# Fitting a helical minibinder to a Rieske domain

The target is a Rieske domain-containing protein from Alphaproteobacteria: MTESYHRVVEASAIEERAMMPFIVNGWPVLLCKDEGQVHALINRCSHAAAQLAPGGRVRRGAVMCPLHGARFKLDNGECLGGAGYKALKLYPWRESADGWIEVAVPDEAPGAEHLPVKPLG

The starting design is an 83-residue minibinder: SKFSKFLSLMREMMKGIAEMSDSEEEYKEIFRSILNNTIKYYRESKDPDRRLEARILARLHRQQGTDSEPFIKSLEETLKEYQ

The site on the target has two contrasting parts. One is positively charged, with R17, R57, R59, R60 and R71 around a hydrophobic patch of V58, A62 and M64. The other is a loop formed by P66, L67 and H68.

The binder meets them with two helices and a connecting loop. M20, on helix 1, rests in the hydrophobic patch, D22 and E26 pair with target arginines, and helix 2 lays I34, N37, T38, Y41 and Y42 along the target's loop.

Every structure and every shift in binding here is computed, not measured. Each trial alters the current lead, the best design up to that point.

## The helices facing target H68 and R71

Trial 1 assesses S21Q with Y41E, and predicted binding is on par with the starting design. Binder residue 21 holds target R60 through a backbone hydrogen bond, which glutamine preserves. At position 41, the tyrosine's contact with target L67 gives way to a glutamate hydrogen bond with target H68, while binder Y42 stops leaning on that histidine. Gains and losses may cancel, and neither change is kept.

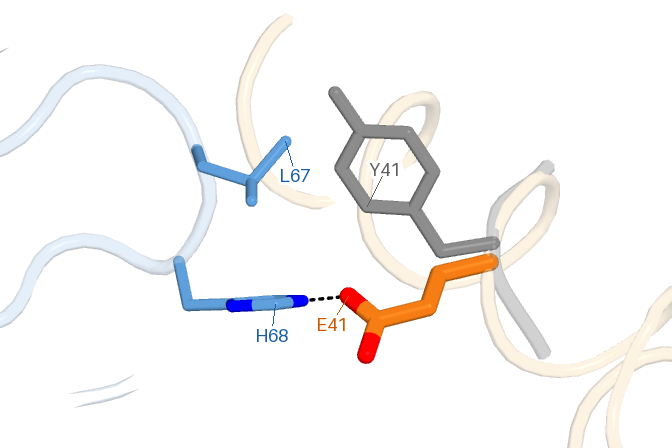
Y41E near target L67 and H68, with the old binder laid onto the new pose, the old side chain gray, the new one orange and target residues blue. Each close-up shows one of several predicted models, with close polar atoms joined by dashes; the description keeps to bonds found in a majority of the models.

A note on trial 2, which combines G16Y, T38Q, K40S and Y42Q: predicted affinity falls sharply. The new tyrosine lies against target R71, which glycine only grazed. On helix 2, however, position 38 loses its hydrogen bond to the target's L67 backbone, and position 42 lets go of target H68. Binder K40 had little contact to lose. The weakened grip on the loop could be responsible, as could the added bulk at 16, and the starting design stays.

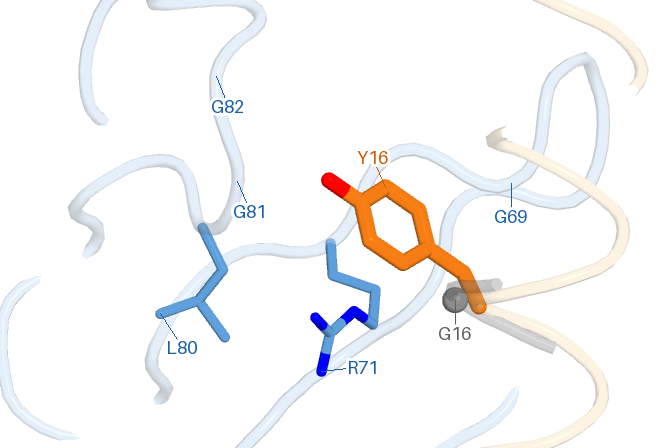
G16Y with target G69, R71 and L80 to G82.

If I had to sum up trial 3, G16N, in a word, the prediction would be "better". Asparagine nestles against target G69 and R71, hydrogen bonding to the G69 backbone and to R71. Helix 1 also engages further along, with L9 meeting target H68 and E12 bonding to the target's G82 backbone, although binder E19 loses its salt bridge to target R71. A compact amide can both donate and accept hydrogen bonds, which probably suits a spot offering exposed backbone beside an arginine. This variant becomes the current lead.

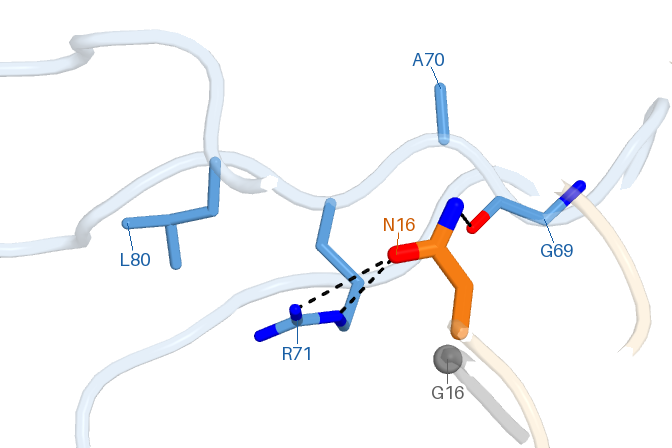
G16N with target G69, A70, R71 and L80.

In trial 4 the variant is I34V with Y42N, and its modelled binding roughly matches the current lead's. The shorter valine keeps target H68 but no longer reaches M64 or P66, and asparagine at 42 only skims H68. New contacts from binder N37 and T38 to target L67 may compensate. Neither change is carried forward, but the ring at 42 looks dispensable in this setting.

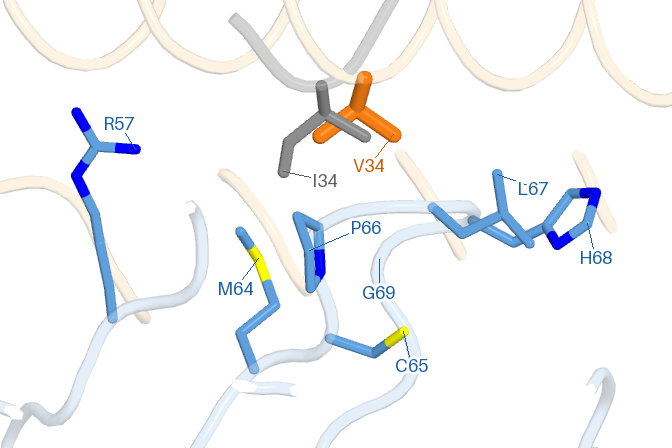
I34V with target R57 and the stretch from M64 to G69.

As for trial 5, E12Q with I17L, the pair weakens predicted affinity. Binder residue 12 loses its charge and moves its hydrogen bond from the backbone of target G82 to that of G81. Residue 17 hardly reaches target M64 in either form. Elsewhere, binder M20 loses a backbone bond to target R60 and binder I34 leaves target P66, though other contacts appear. The contacts offer no clear explanation, and both changes are dropped.

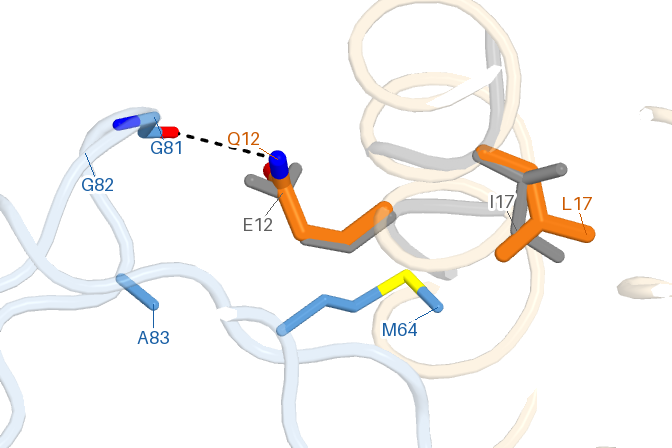
E12Q and I17L with target M64, G81, G82 and A83.

## Around the target's R57 strand and P66 loop

Trial 6 brings A18P, I34R, T38V and Y42S, and the prediction in a word is "neutral". Arginine at 34 stays against target P66 and adds hydrogen bonds to the backbone of target G55 and C65. Meanwhile, binder positions 38 and 42 give up their hydrogen bonds to target H68. Proline at 18 merely brushes target R60 and may strain helix 1. Helpful and harmful changes could be masking each other, and the current lead stands.

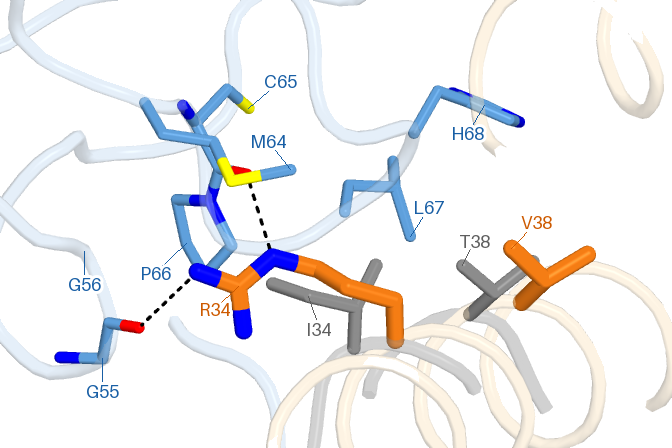
I34R and T38V with target G55, G56 and M64 to H68.

Trial 7 assesses E26D, I30L, I34R and K40R, and binding is predicted to be stronger than the current lead's. Binder R34 again bonds to the backbone of target G55 and C65. Aspartate at 26 switches the salt bridge from target R59 to R57, leucine at 30 touches target M64 as well as R57, and arginine at 40 finds target L120. Binder D22 also gains salt bridges to target R57 and R59.

Better charge pairing and a long side chain that reaches the target's backbone are plausible reasons, but no single change can take the credit. All four go into the current lead.

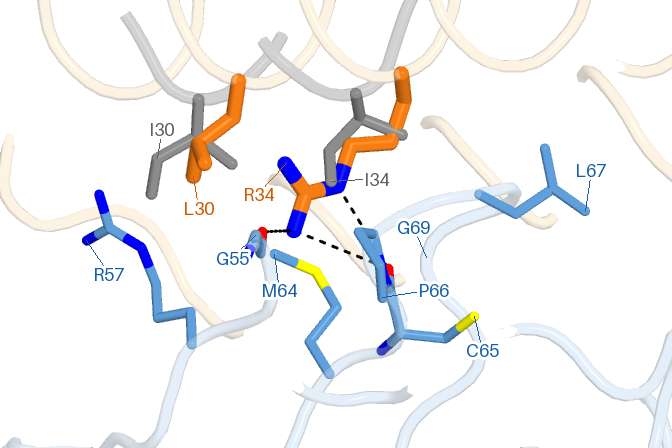
I34R and I30L with target residues including G55, R57, M64, C65 and P66.

A note on trial 8, L9I: it leaves predicted affinity about where it was. Isoleucine sits against target H47 and H68 just as leucine does, so this contact seems to accept either shape of hydrophobic side chain. The current lead keeps L9.

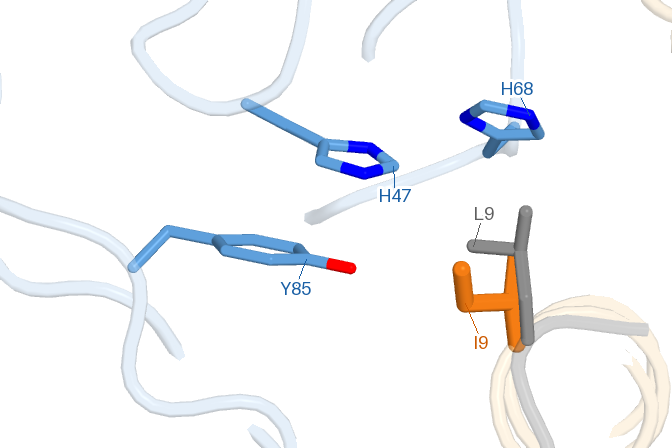
L9I with target H47, H68 and Y85.

My one-word summary of the prediction for trial 9, S21A with T38V, is "better". Alanine retains the backbone hydrogen bond to target R60. Valine, which has a methyl where threonine has a hydroxyl, trades a hydrogen bond to the target's L67 backbone and contact with H68 for a nonpolar fit against L67. That may suit the leucine better, although the alanine could also contribute. Both changes are carried forward.

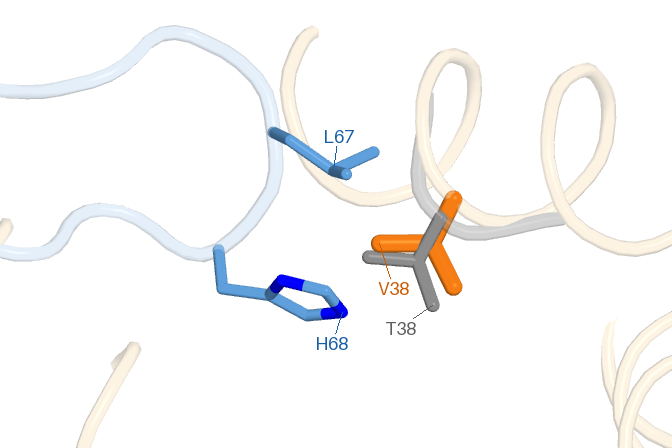
T38V with target L67 and H68.

## Both helices and the target's backbone

In trial 10 the variant is L9R with R34Q, and its computed binding is far weaker than the current lead's. Arginine at 9 makes only glancing contact with target H47 and H68, where leucine sat firmly. Glutamine at 34 bonds to the backbone of target C65, P66 and G69 but misses G55, and binder D22 loses its salt bridge to target R57. Either change could be the costly one, and the new hydrogen bonds do not rescue the pair. Neither is kept.

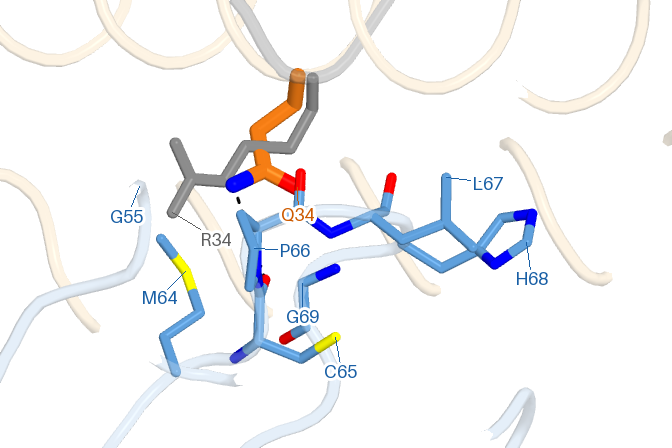
R34Q with target G55 and M64 to G69.

As for trial 11, which combines E12F, A21L, D26L and N37L, predicted affinity drops steeply. In the current lead, E12 and N37 bond to the backbone of target G82 and P66 respectively, D26 pairs with target R57, and A21 makes a backbone bond to target R60. Hydrophobic side chains cannot replace the polar ones in these roles, which may explain the result. The variant has no reliably predicted position on the target, so its contacts are unknown, and it is set aside.

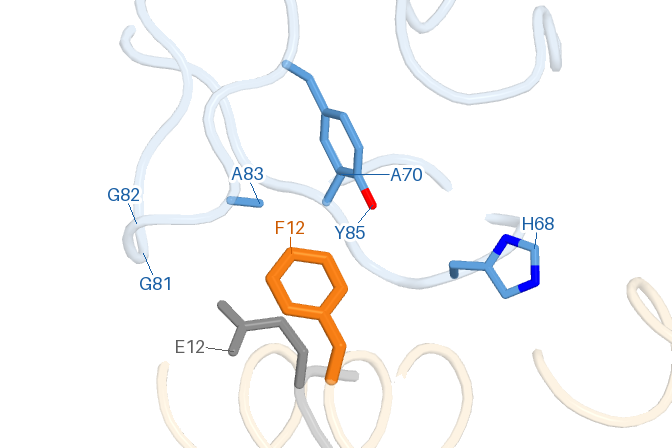
E12F with target H68, A70, G81 to A83 and Y85.

For trial 12, with E12G, R34V, V38E and R40H, the predicted verdict is "worse". Glycine at 12 loses the bond to target G82, and valine at 34 loses those to target G55 and C65. Binder residues 34 and 38 now rest on target H68 instead of P66 and L67, while residue 40 loses a faint touch on target L120. The missing bonds to the target's backbone are a plausible cause, and the current lead is unchanged.

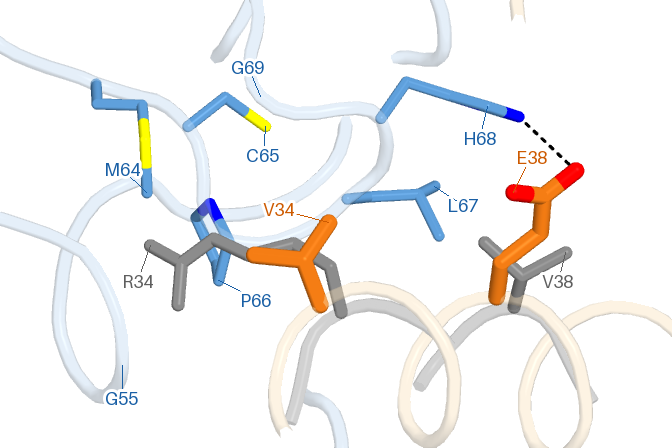
R34V and V38E with target G55 and M64 to G69.

## Across the target's arginines and flanking loops

Trial 13 assesses E19Q with E44D, and expected binding is level with the current lead's. Glutamine at 19 keeps both the backbone bond to target R60 and the contact with target R71, suggesting that charge matters little here. Binder residue 44 has no lasting contact before or after. Neither change is adopted.

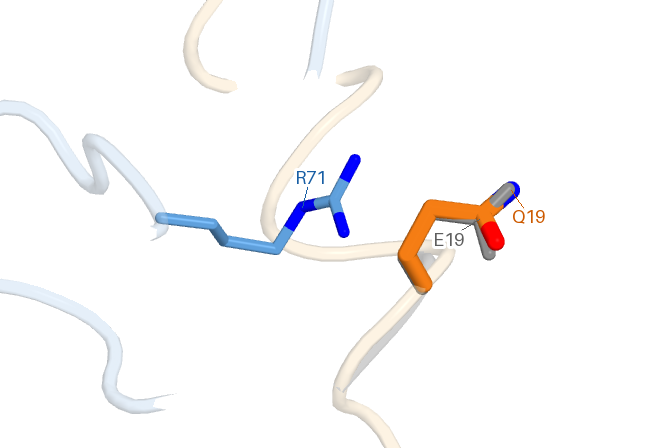
E19Q with target R71.

A note on trial 14, D26E: modelled affinity stays about the same. Restoring glutamate returns the salt bridge from target R57 to R59. Binder E29 picks up target R57 as binder D22 releases it, and binder A21 loses its bond to target R60. The acids seem able to exchange partners, which suggests E26D was not the main source of the gain in trial 7. D26 stays.

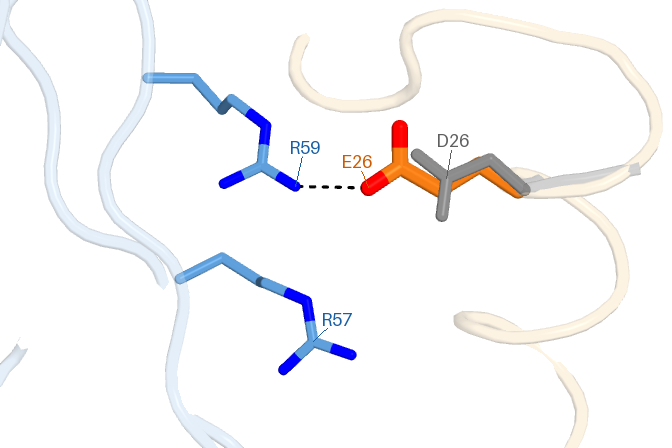
D26E with target R57 and R59.

If I had to sum up trial 15, Y41F, the prediction would be "neutral". Without its hydroxyl, the ring still lies against target L67 and V117, though no longer L120. The hydroxyl appears to add little, and the current lead keeps its tyrosine.

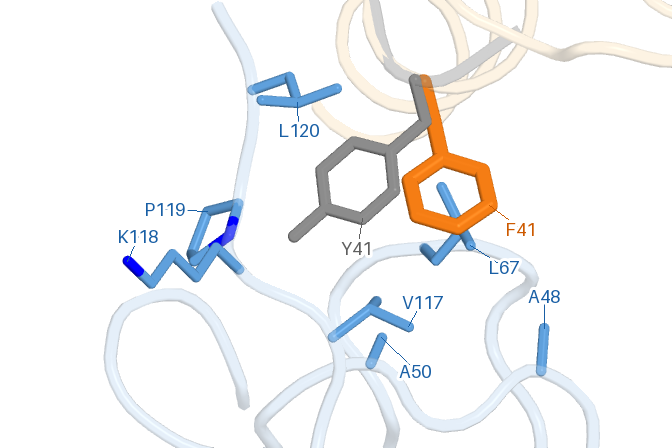
Y41F with target residues including A50, L67, V117 and L120.

In trial 16 the variant carries M13V, N16D, A21L and R34G, and its predicted binding is far weaker than the current lead's. No dependable binding geometry emerges, so only the old contacts offer clues. Binder M13 rested on target H68, N16 bonded to target G69 and R71, A21 to target R60, and R34 to target G55 and C65. Aspartate lacks asparagine's side-chain donor, and glycine removes the arginine's reach while possibly loosening helix 2. A21L also appeared in trial 11, but is never tested alone. None of these changes is kept.

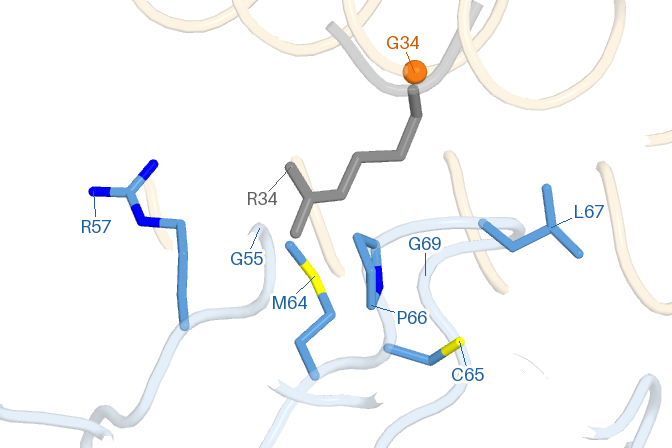
R34G with target residues including G55, R57, C65 and P66.

## What this target wants from a binder

The best design overall comes from trial 9. It carries G16N, S21A, E26D, I30L, I34R, T38V and K40R, and is predicted to bind far better than the start, with a confidently modelled interface.

Its sequence is: SKFSKFLSLMREMMKNIAEMADSEEDYKELFRSRLNNVIRYYRESKDPDRRLEARILARLHRQQGTDSEPFIKSLEETLKEYQ

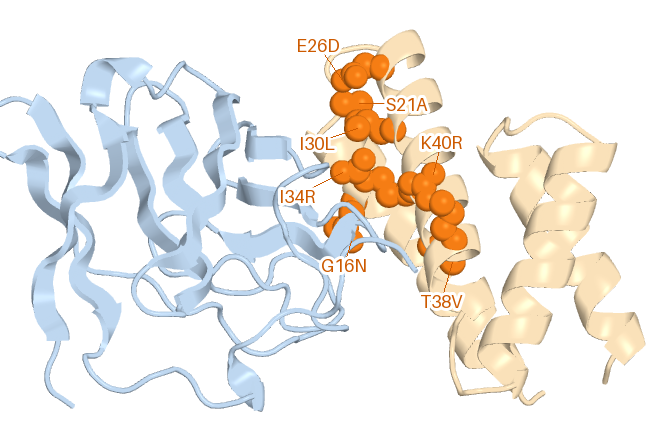
The whole final complex, with the target pale blue, the binder pale orange and side chains that differ from the start as orange spheres.

The predictions favor side chains that hydrogen bond to the target's exposed backbone. Asparagine at binder position 16, facing target G69 and R71, is the clearest case, because it helps as a lone change. Arginine at 34, glutamate at 12 and asparagine at 37 fit the same pattern, though their evidence comes from combined changes.

They also favor acids opposite the target's arginines, with aspartate at binder position 22 and either acid at 26, beside a hydrophobic anchor at M20. Positions 20 and 22 are never varied, so their importance is inferred from contacts alone. The rest of the favored binder surface is largely nonpolar: leucine or isoleucine at 9, methionine at 13, a small alanine at 21, leucine at 30 and valine at 38. Positions 19, 41 and 44 look more forgiving.

The predictions disfavor combinations that strip out the backbone-binding side chains, shorten R34, put a positive charge at 9, place a ring or an acid at 16, or bring leucine to 21. Avoid adding hydrophobic bulk where the target offers a charge or a backbone hydrogen bond.